# A nanobody against an actinomycete Post-SET domain-containing protein

The surface this nanobody covers combines a helical face, bearing hydrophobic side chains and arginines, with a neighbouring loop and strands. It belongs to a Post-SET domain-containing protein from Actinomycetota. All structures and binding outcomes here are computed, and none has been measured.

Target sequence: MNAELVRIATTEAIFRNVNERIAESAQRFDADEAEFVCECGDRSCTHRLETPLDDYERVRAKPTRFLLAPGHEDGAIEKVVEQRGRFQVVEKFERTVVATVRSLNPRKPKPA

Starting nanobody: EVQLVESGGGLVQAGGSLRLSCVASGITLENNFLAWYRQPPGNERDWVATIYETIKEYADSVKGRFTVSRDNAKNTLYLQMNSLEPEDTATYYCWDKLNNIWGQGTLVTVSS

Predicted complex (target, then binder):
Amino acid sequence: MNAELVRIATTEAIFRNVNERIAESAQRFDADEAEFVCECGDRSCTHRLETPLDDYERVRAKPTRFLLAPGHEDGAIEKVVEQRGRFQVVEKFERTVVATVRSLNPRKPKPA
Amino acid sequence: EVQLVESGGGLVQAGGSLRLSCVASGITLENNFLAWYRQPPGNERDWVATIYETIKEYADSVKGRFTVSRDNAKNTLYLQMNSLEPEDTATYYCWDKLNNIWGQGTLVTVSS
Repeated sequence: MNAELVRIATTEAIFRNVNERIAESAQRFDADEAEFVCECGDRSCTHRLETPLDDYERVRAKPTRFLLAPGHEDGAIEKVVEQRGRFQVVEKFERTVVATVRSLNPRKPKPA
Repeated sequence: EVQLVESGGGLVQAGGSLRLSCVASGITLENNFLAWYRQPPGNERDWVATIYETIKEYADSVKGRFTVSRDNAKNTLYLQMNSLEPEDTATYYCWDKLNNIWGQGTLVTVSS
């Protein structure tokens, strides 16, 4: 059971890494939005989510928040905290999932 | 321009093996989220396998028979297919999740 939750959370963290690369590219070209991937735990998910970069950055500000296609949430591990038509934001609450996504967070504090 | 080109498909008897290749140009495959999908005649595309860094995952229907791998020096994704069965008959596609780019496919026909 914990191994399955770690696998799911790892998939979500991987998709978060893909979206970090998409955001970096969009910022280099001064885009206001980008087509992000759905960060759900389904490794076969092909959904893309047109999302303003400001909204994406707000999601990334918390390591437990993820960008999902509507209806792709798993109520056993997360709750929907924002719905924006084409995408939604979830917050992880399941203990193992929270620990895993935090440990894999690509964002680190910058040295001053 | 980014391009993915599959090859290695063909006609094979049940129990046989094939190795599919997907050669990329315009991108590097290293550290990219890559997948194989297949489309059986008259059906939708089904997920087959995924590779990200060293993590590999497979659909239950191919687990133990198929192996995904990547050769970064040749910028090529591989799918080794062993113990082929008529149900494996499909057009096989490679997919780059980051860029949302699909190859044109290579046909695999498994005869009984």

Numbering runs sequentially along each chain, without an antibody scheme. Mutations are always in the nanobody, whose binding loops are CDR1, CDR2 and CDR3. Each mutant is made from the running best and compared with it.

## Phenylalanine 33 to tryptophan, tryptophan 95 to phenylalanine, lysine 97 to phenylalanine

What do these aromatic substitutions in CDR1 and CDR3 do?

Prediction: The mutant ranks about level with the starting design, which stays the running best. Trp33 keeps the contacts with target Ile14 and Phe15 and adds Val18, while Phe95 rests on target Thr46 as tryptophan did. Phe97 retains target Phe15 and gains Thr46, but gives up Val37 and lysine's hydrogen bond to the Cys45 backbone. The nanobody's Leu98 loses target Val18 and its backbone hydrogen bond to Arg48. Gains and losses may cancel.

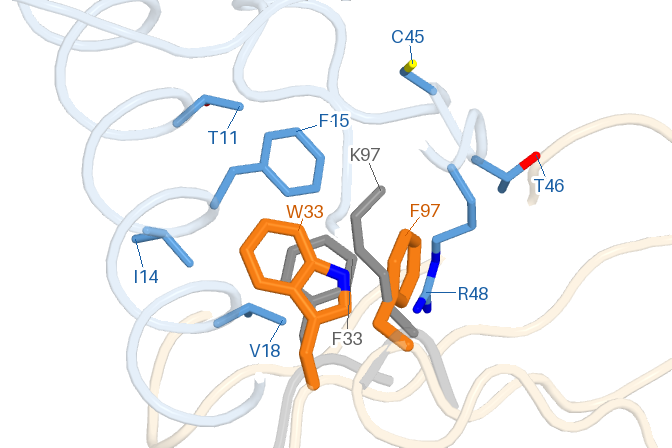
Lysine 97 to phenylalanine and phenylalanine 33 to tryptophan near target Phe15, Val18 and Thr46, with old side chains gray, new ones orange and the target blue. Here and below, any dashes link polar atoms that lie close in one sampled model; the text goes by what most predictions agree on, which may be fewer bonds.

## Lysine 97 to tryptophan

How does a larger ring fare at this CDR3 position?

Prediction: It scores below the running best. Tryptophan keeps target Phe15 and Val37 and lies against Cys45 and Thr46, but the hydrogen bond to the Cys45 backbone disappears, as does the nanobody's Leu98 backbone bond to target Arg48. The level-ranking Phe97 mutant lost these too, so tryptophan's bulk may matter, or that mutant's other changes may have compensated.

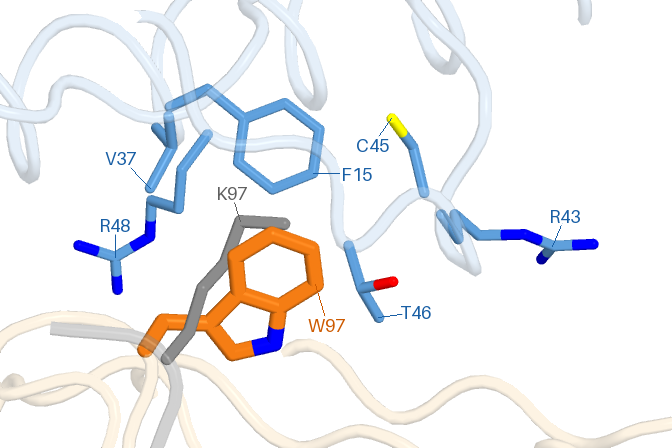
Lysine 97 to tryptophan among target Phe15, Val37, Cys45 and Thr46.

## Threonine 50 to lysine, glutamate 57 to arginine, leucine 98 to asparagine

What follows from two positive charges in CDR2 and an amide in CDR3?

Prediction: The mutant ranks far lower, with no reliable placement on the target. Previously, Thr50 grazed target Arg43, Glu57 formed a salt bridge with it, and Leu98 nestled against target Val18, Arg21 and Ile22. Charge repulsion and lost hydrophobic contact are both plausible causes.

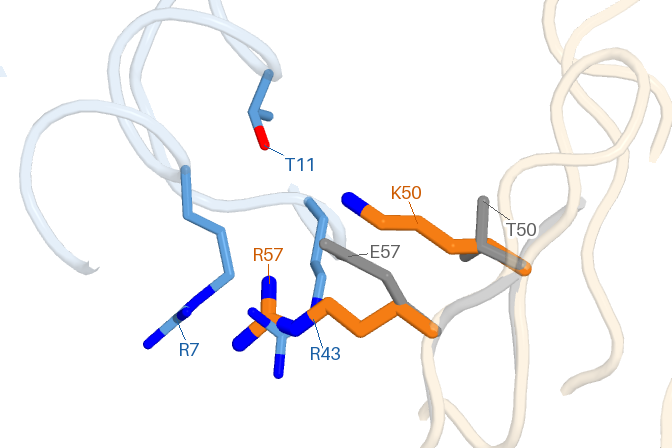
Glutamate 57 to arginine and threonine 50 to lysine, laid onto the earlier pose near target Arg7 and Arg43.

## Leucine 98 to valine

What does shortening this CDR3 side chain do?

Prediction: The modelled interface deteriorates. Valine preserves the backbone hydrogen bond to target Arg48 but loses leucine's contacts with Val18, Arg21 and Ile22, although the nanobody's Phe33 picks up Val18. Hydrophobic character alone seems insufficient without the length to reach the helix.

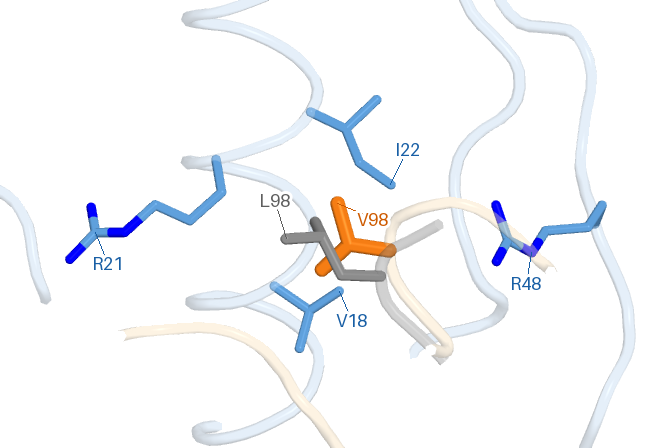
Leucine 98 to valine beside target Val18, Arg21, Ile22 and Arg48.

## Asparagine 32 to aspartate, leucine 34 to valine, asparagine 99 to phenylalanine

How do these two CDR1 mutations and one in CDR3 fare together?

Prediction: They are predicted to improve binding, and all three enter the new running best. Where Asn32 only brushed target Arg21, Asp32 forms a salt bridge. Position 34 has no lasting target contact with either side chain, and Phe99 lightly touches target Arg48 where asparagine had no stable contact. The charge pair is the likeliest explanation, though no mutant isolates it.

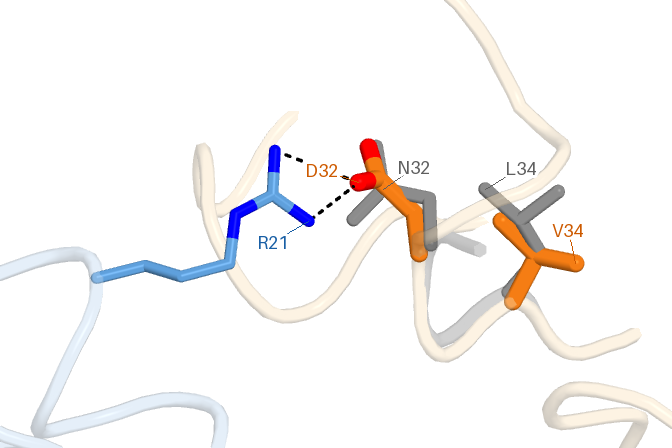
Asparagine 32 to aspartate and leucine 34 to valine, with target Arg21.

## Isoleucine 55 to leucine, leucine 98 to glutamate, phenylalanine 99 to histidine

What happens with an isomer swap in CDR2 and a more polar CDR3?

Prediction: The mutant scores far below the running best and finds no dependable pose. Ile55 only skimmed target Thr10 and Ile14, and Phe99 skimmed Arg48. Glu98 is therefore the main suspect, since it puts a charge where leucine met target Val18 and Ile22.

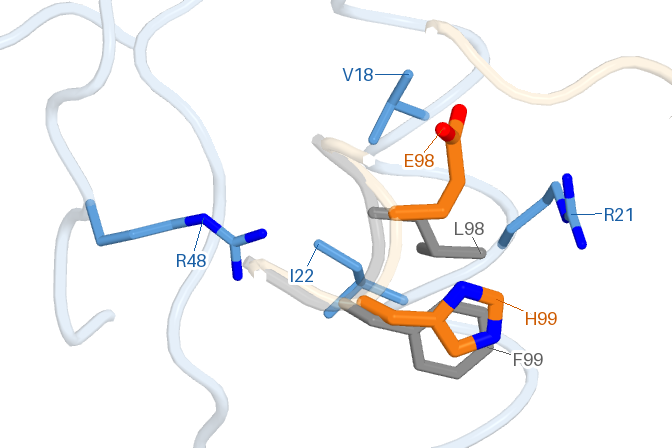
Leucine 98 to glutamate and phenylalanine 99 to histidine, overlaid on the earlier pose near target Val18, Ile22 and Arg48.

## Asparagine 31 to arginine, tyrosine 52 to arginine, leucine 98 to aspartate

What is the effect of a new charge in each CDR?

Prediction: The combination is expected to impair binding severely, and its pose is uncertain. The backbone of Asn31 bonded to target Arg21, while Tyr52 lay on target Ile14 and hydrogen-bonded to Asn17. The new arginines may clash with an already positive surface, and aspartate is a poor substitute for leucine's hydrocarbon.

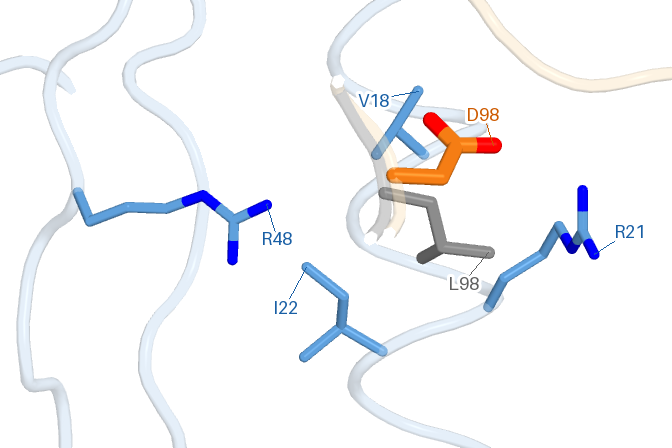
Leucine 98 to aspartate, superposed on the earlier pose by target Val18, Arg21 and Ile22.

## Phenylalanine 33 to tyrosine

What difference does a hydroxyl make in CDR1?

Prediction: The modelled interface improves, and this mutant becomes the running best. The ring still sits against target Ile14 and Phe15, and tyrosine adds a hydrogen bond to the backbone of target Arg43. The gain probably comes from linking helix and loop without sacrificing hydrophobic contact.

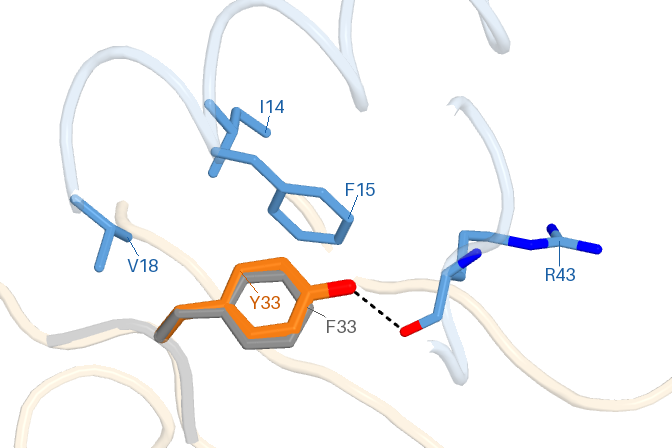
Phenylalanine 33 to tyrosine with target Ile14, Phe15 and Arg43.

## Aspartate 32 to leucine, tryptophan 95 to isoleucine, asparagine 100 to glutamate

How does the design respond when an acid leaves CDR1 and CDR3 changes at two sites?

Prediction: It underperforms badly in silico, with no trustworthy pose. Leucine cannot form Asp32's salt bridge to target Arg21, and isoleucine lacks the ring that covered target Thr46. Asn100 lay against target Arg48, so glutamate might seem suitable there, but its own effect cannot be separated.

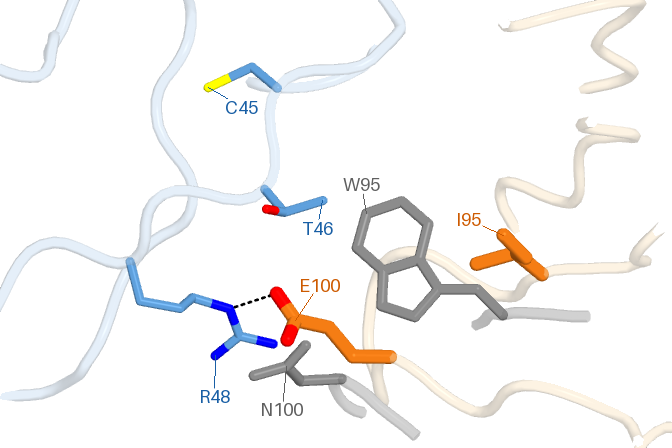
Asparagine 100 to glutamate and tryptophan 95 to isoleucine near target Thr46 and Arg48.

## Glutamate 57 to isoleucine

What if this CDR2 acid becomes hydrophobic?

Prediction: The mutant ranks far lower. In the running best, Glu57 forms salt bridges with target Arg7 and Arg43. Isoleucine still touches Arg43 but pairs with neither charge. So large a drop from one mutation suggests that the carboxylate is a key anchor.

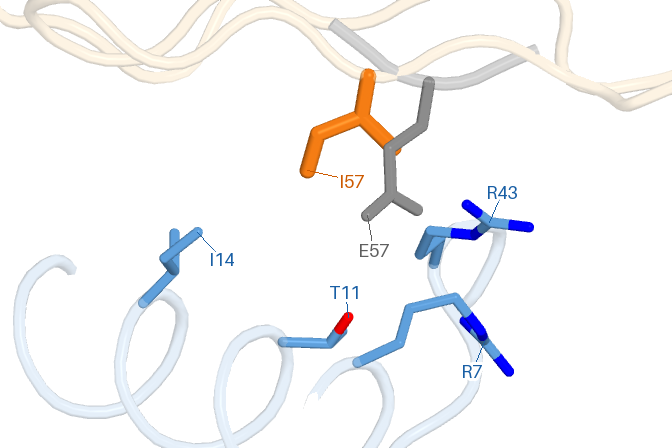
Glutamate 57 to isoleucine beside target Arg7 and Arg43.

## Isoleucine 55 to tyrosine

How does an aromatic ring do at this CDR2 position?

Prediction: It scores below the running best. Tyrosine presses against target Thr10 and Ile14, which isoleucine only grazed. The added contact does not explain the decline, though the ring may be awkward to accommodate.

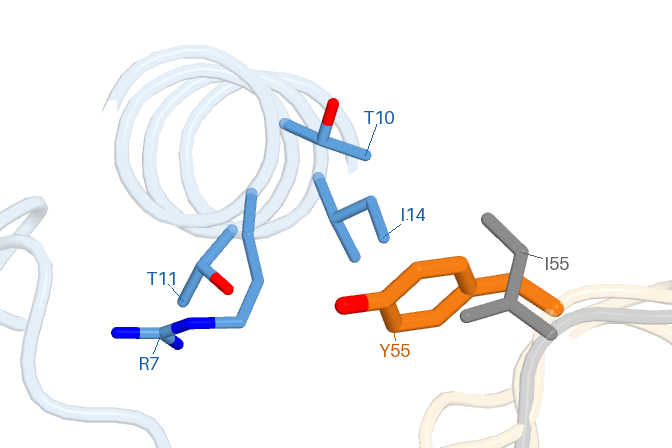
Isoleucine 55 to tyrosine by target Thr10 and Ile14.

## Tyrosine 33 to threonine, tyrosine 52 to tryptophan, leucine 98 to glutamine

What comes of changing a helix-facing residue in each CDR?

Prediction: Modelled binding deteriorates sharply, and no convincing pose emerges. Threonine is probably too short to span target Ile14, Phe15 and Arg43 as Tyr33 did. Tryptophan removes the hydroxyl of Tyr52, which bonded to target Asn17, and glutamine makes position 98 polar. Any of these could contribute.

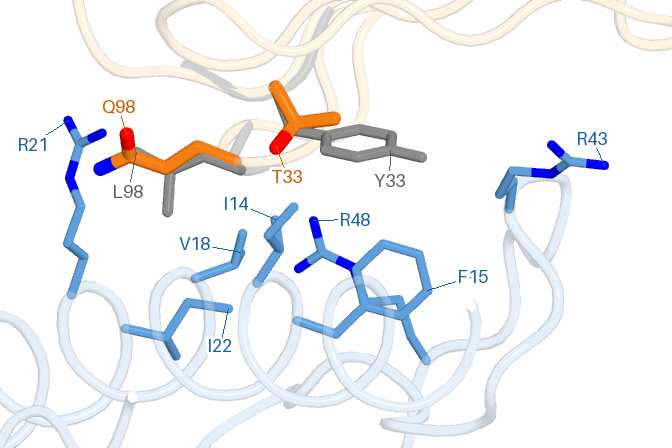
Leucine 98 to glutamine and tyrosine 33 to threonine, placed on the earlier pose near target Phe15, Val18 and Arg43.

## Threonine 50 to aspartate

What does another acid in CDR2 do?

Prediction: It is predicted to impair binding. Asp50 forms a salt bridge with target Arg43, which threonine only brushed, but the nanobody's Glu57 loses its own bridge to that arginine. The new pairing appears to displace an existing one.

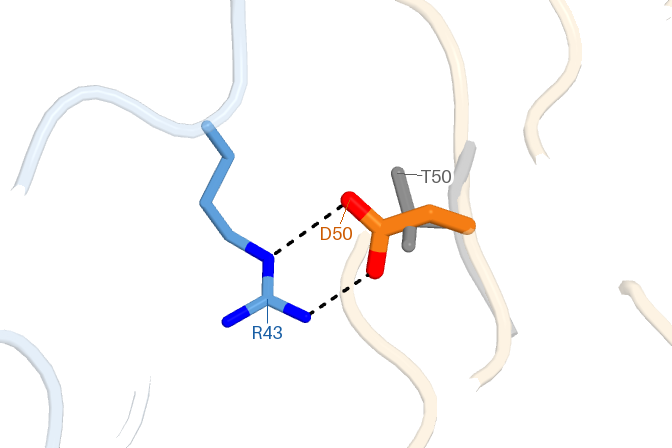
Threonine 50 to aspartate next to target Arg43.

## Asparagine 31 to glutamine, tyrosine 52 to tryptophan, lysine 97 to arginine

How do chemically similar but larger residues fare across the CDRs?

Prediction: The mutant falls far below the running best and cannot be placed reliably. Asn31 bonded to target Arg21 through its backbone, which glutamine could in principle preserve. Tryptophan may fit poorly by target Ile14 and Asn17, or arginine may crowd lysine's site among target Phe15, Val37 and Cys45. The cause remains unresolved.

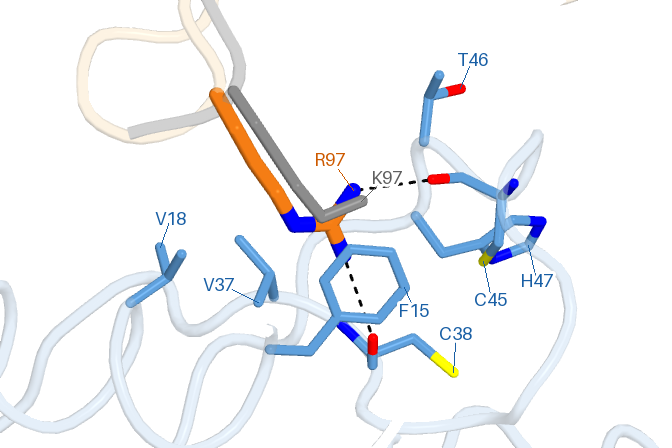
Lysine 97 to arginine with target Phe15, Val37 and Cys45.

## Isoleucine 55 to asparagine

What happens with a small polar residue here in CDR2?

Prediction: The ranking is essentially unchanged, and the running best keeps isoleucine. Asparagine skims target Ile14 and loses the faint contact with Thr10. This position seems to contribute little.

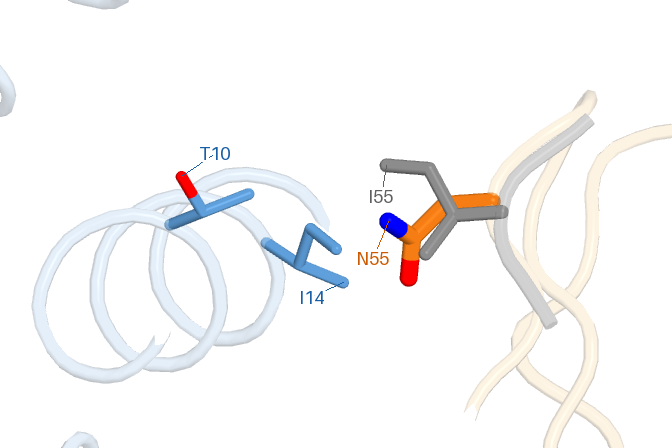
Isoleucine 55 to asparagine near target Thr10 and Ile14.

## Threonine 50 to glycine

What does removing this CDR2 side chain do?

Prediction: The mutant ranks lower. The light contact with target Arg43 vanishes. Elsewhere, the nanobody's Ile55 settles against target Ile14, while Asp32 loses its salt bridge to target Arg21. Threonine may help hold the binding geometry, an indirect role the contacts cannot confirm.

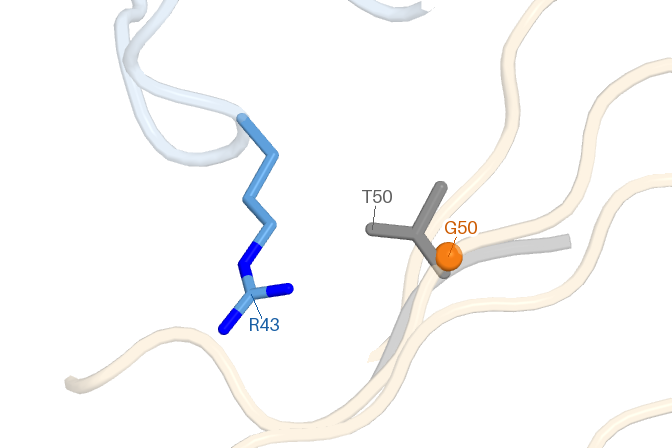
Threonine 50 to glycine beside target Arg43.

## Asparagine 31 to tyrosine, tyrosine 33 to tryptophan, leucine 98 to serine

What follows from more bulk in CDR1 and less in CDR3?

Prediction: The mutant underperforms heavily in silico, without a credible pose. Tyr31 adds a ring near target Arg21, and Trp33 lacks the hydroxyl that could reach the target's Arg43 backbone. Since Trp33 appeared earlier in a level-ranking mutant, a stronger suspect is Ser98, which is shorter even than valine.

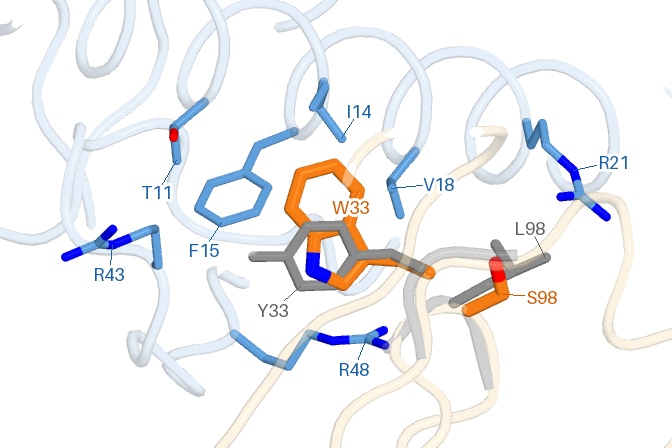
Tyrosine 33 to tryptophan and leucine 98 to serine, laid onto the earlier pose near target Phe15, Val18 and Arg43.

## The best design

The best design carries asparagine 32 to aspartate, phenylalanine 33 to tyrosine, leucine 34 to valine and asparagine 99 to phenylalanine. It ranks far above the start, with a confidently predicted interface.

Final nanobody: EVQLVESGGGLVQAGGSLRLSCVASGITLENDYVAWYRQPPGNERDWVATIYETIKEYADSVKGRFTVSRDNAKNTLYLQMNSLEPEDTATYYCWDKLFNIWGQGTLVTVSS

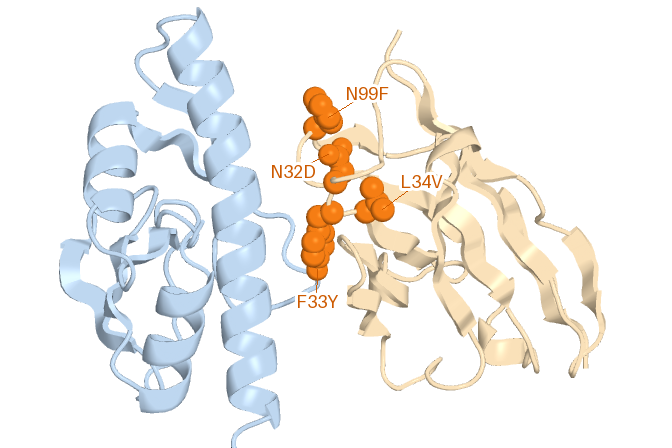
The whole final complex, with the target pale blue, the nanobody pale orange and side chains that differ from the start as orange spheres.

## What this target wants from a binder

The predictions favor hydrophobic side chains that reach the target's helix: leucine at nanobody position 98 against Val18, Arg21 and Ile22, and tyrosine at 33 over Ile14 and Phe15, bonding to the Arg43 backbone. They also favor well-placed acids, most clearly Glu57 between target Arg7 and Arg43, and probably Asp32 beside target Arg21.

Lys97 is preferred to tryptophan beside target Phe15 and the Cys45 backbone, and Thr50 to aspartate or glycine. The nanobody's Asn31, Tyr52, Trp95 and Asn100, with framework Tyr37 and Trp47, complete the modelled interface, though none is tested alone.

The predictions argue against shortening position 98, removing the charge at 57, adding a competing acid at 50 or putting tyrosine at 55. Polar residues at 98 and new positive charges near the target's arginines also look unfavorable, although they appear only in combined mutants.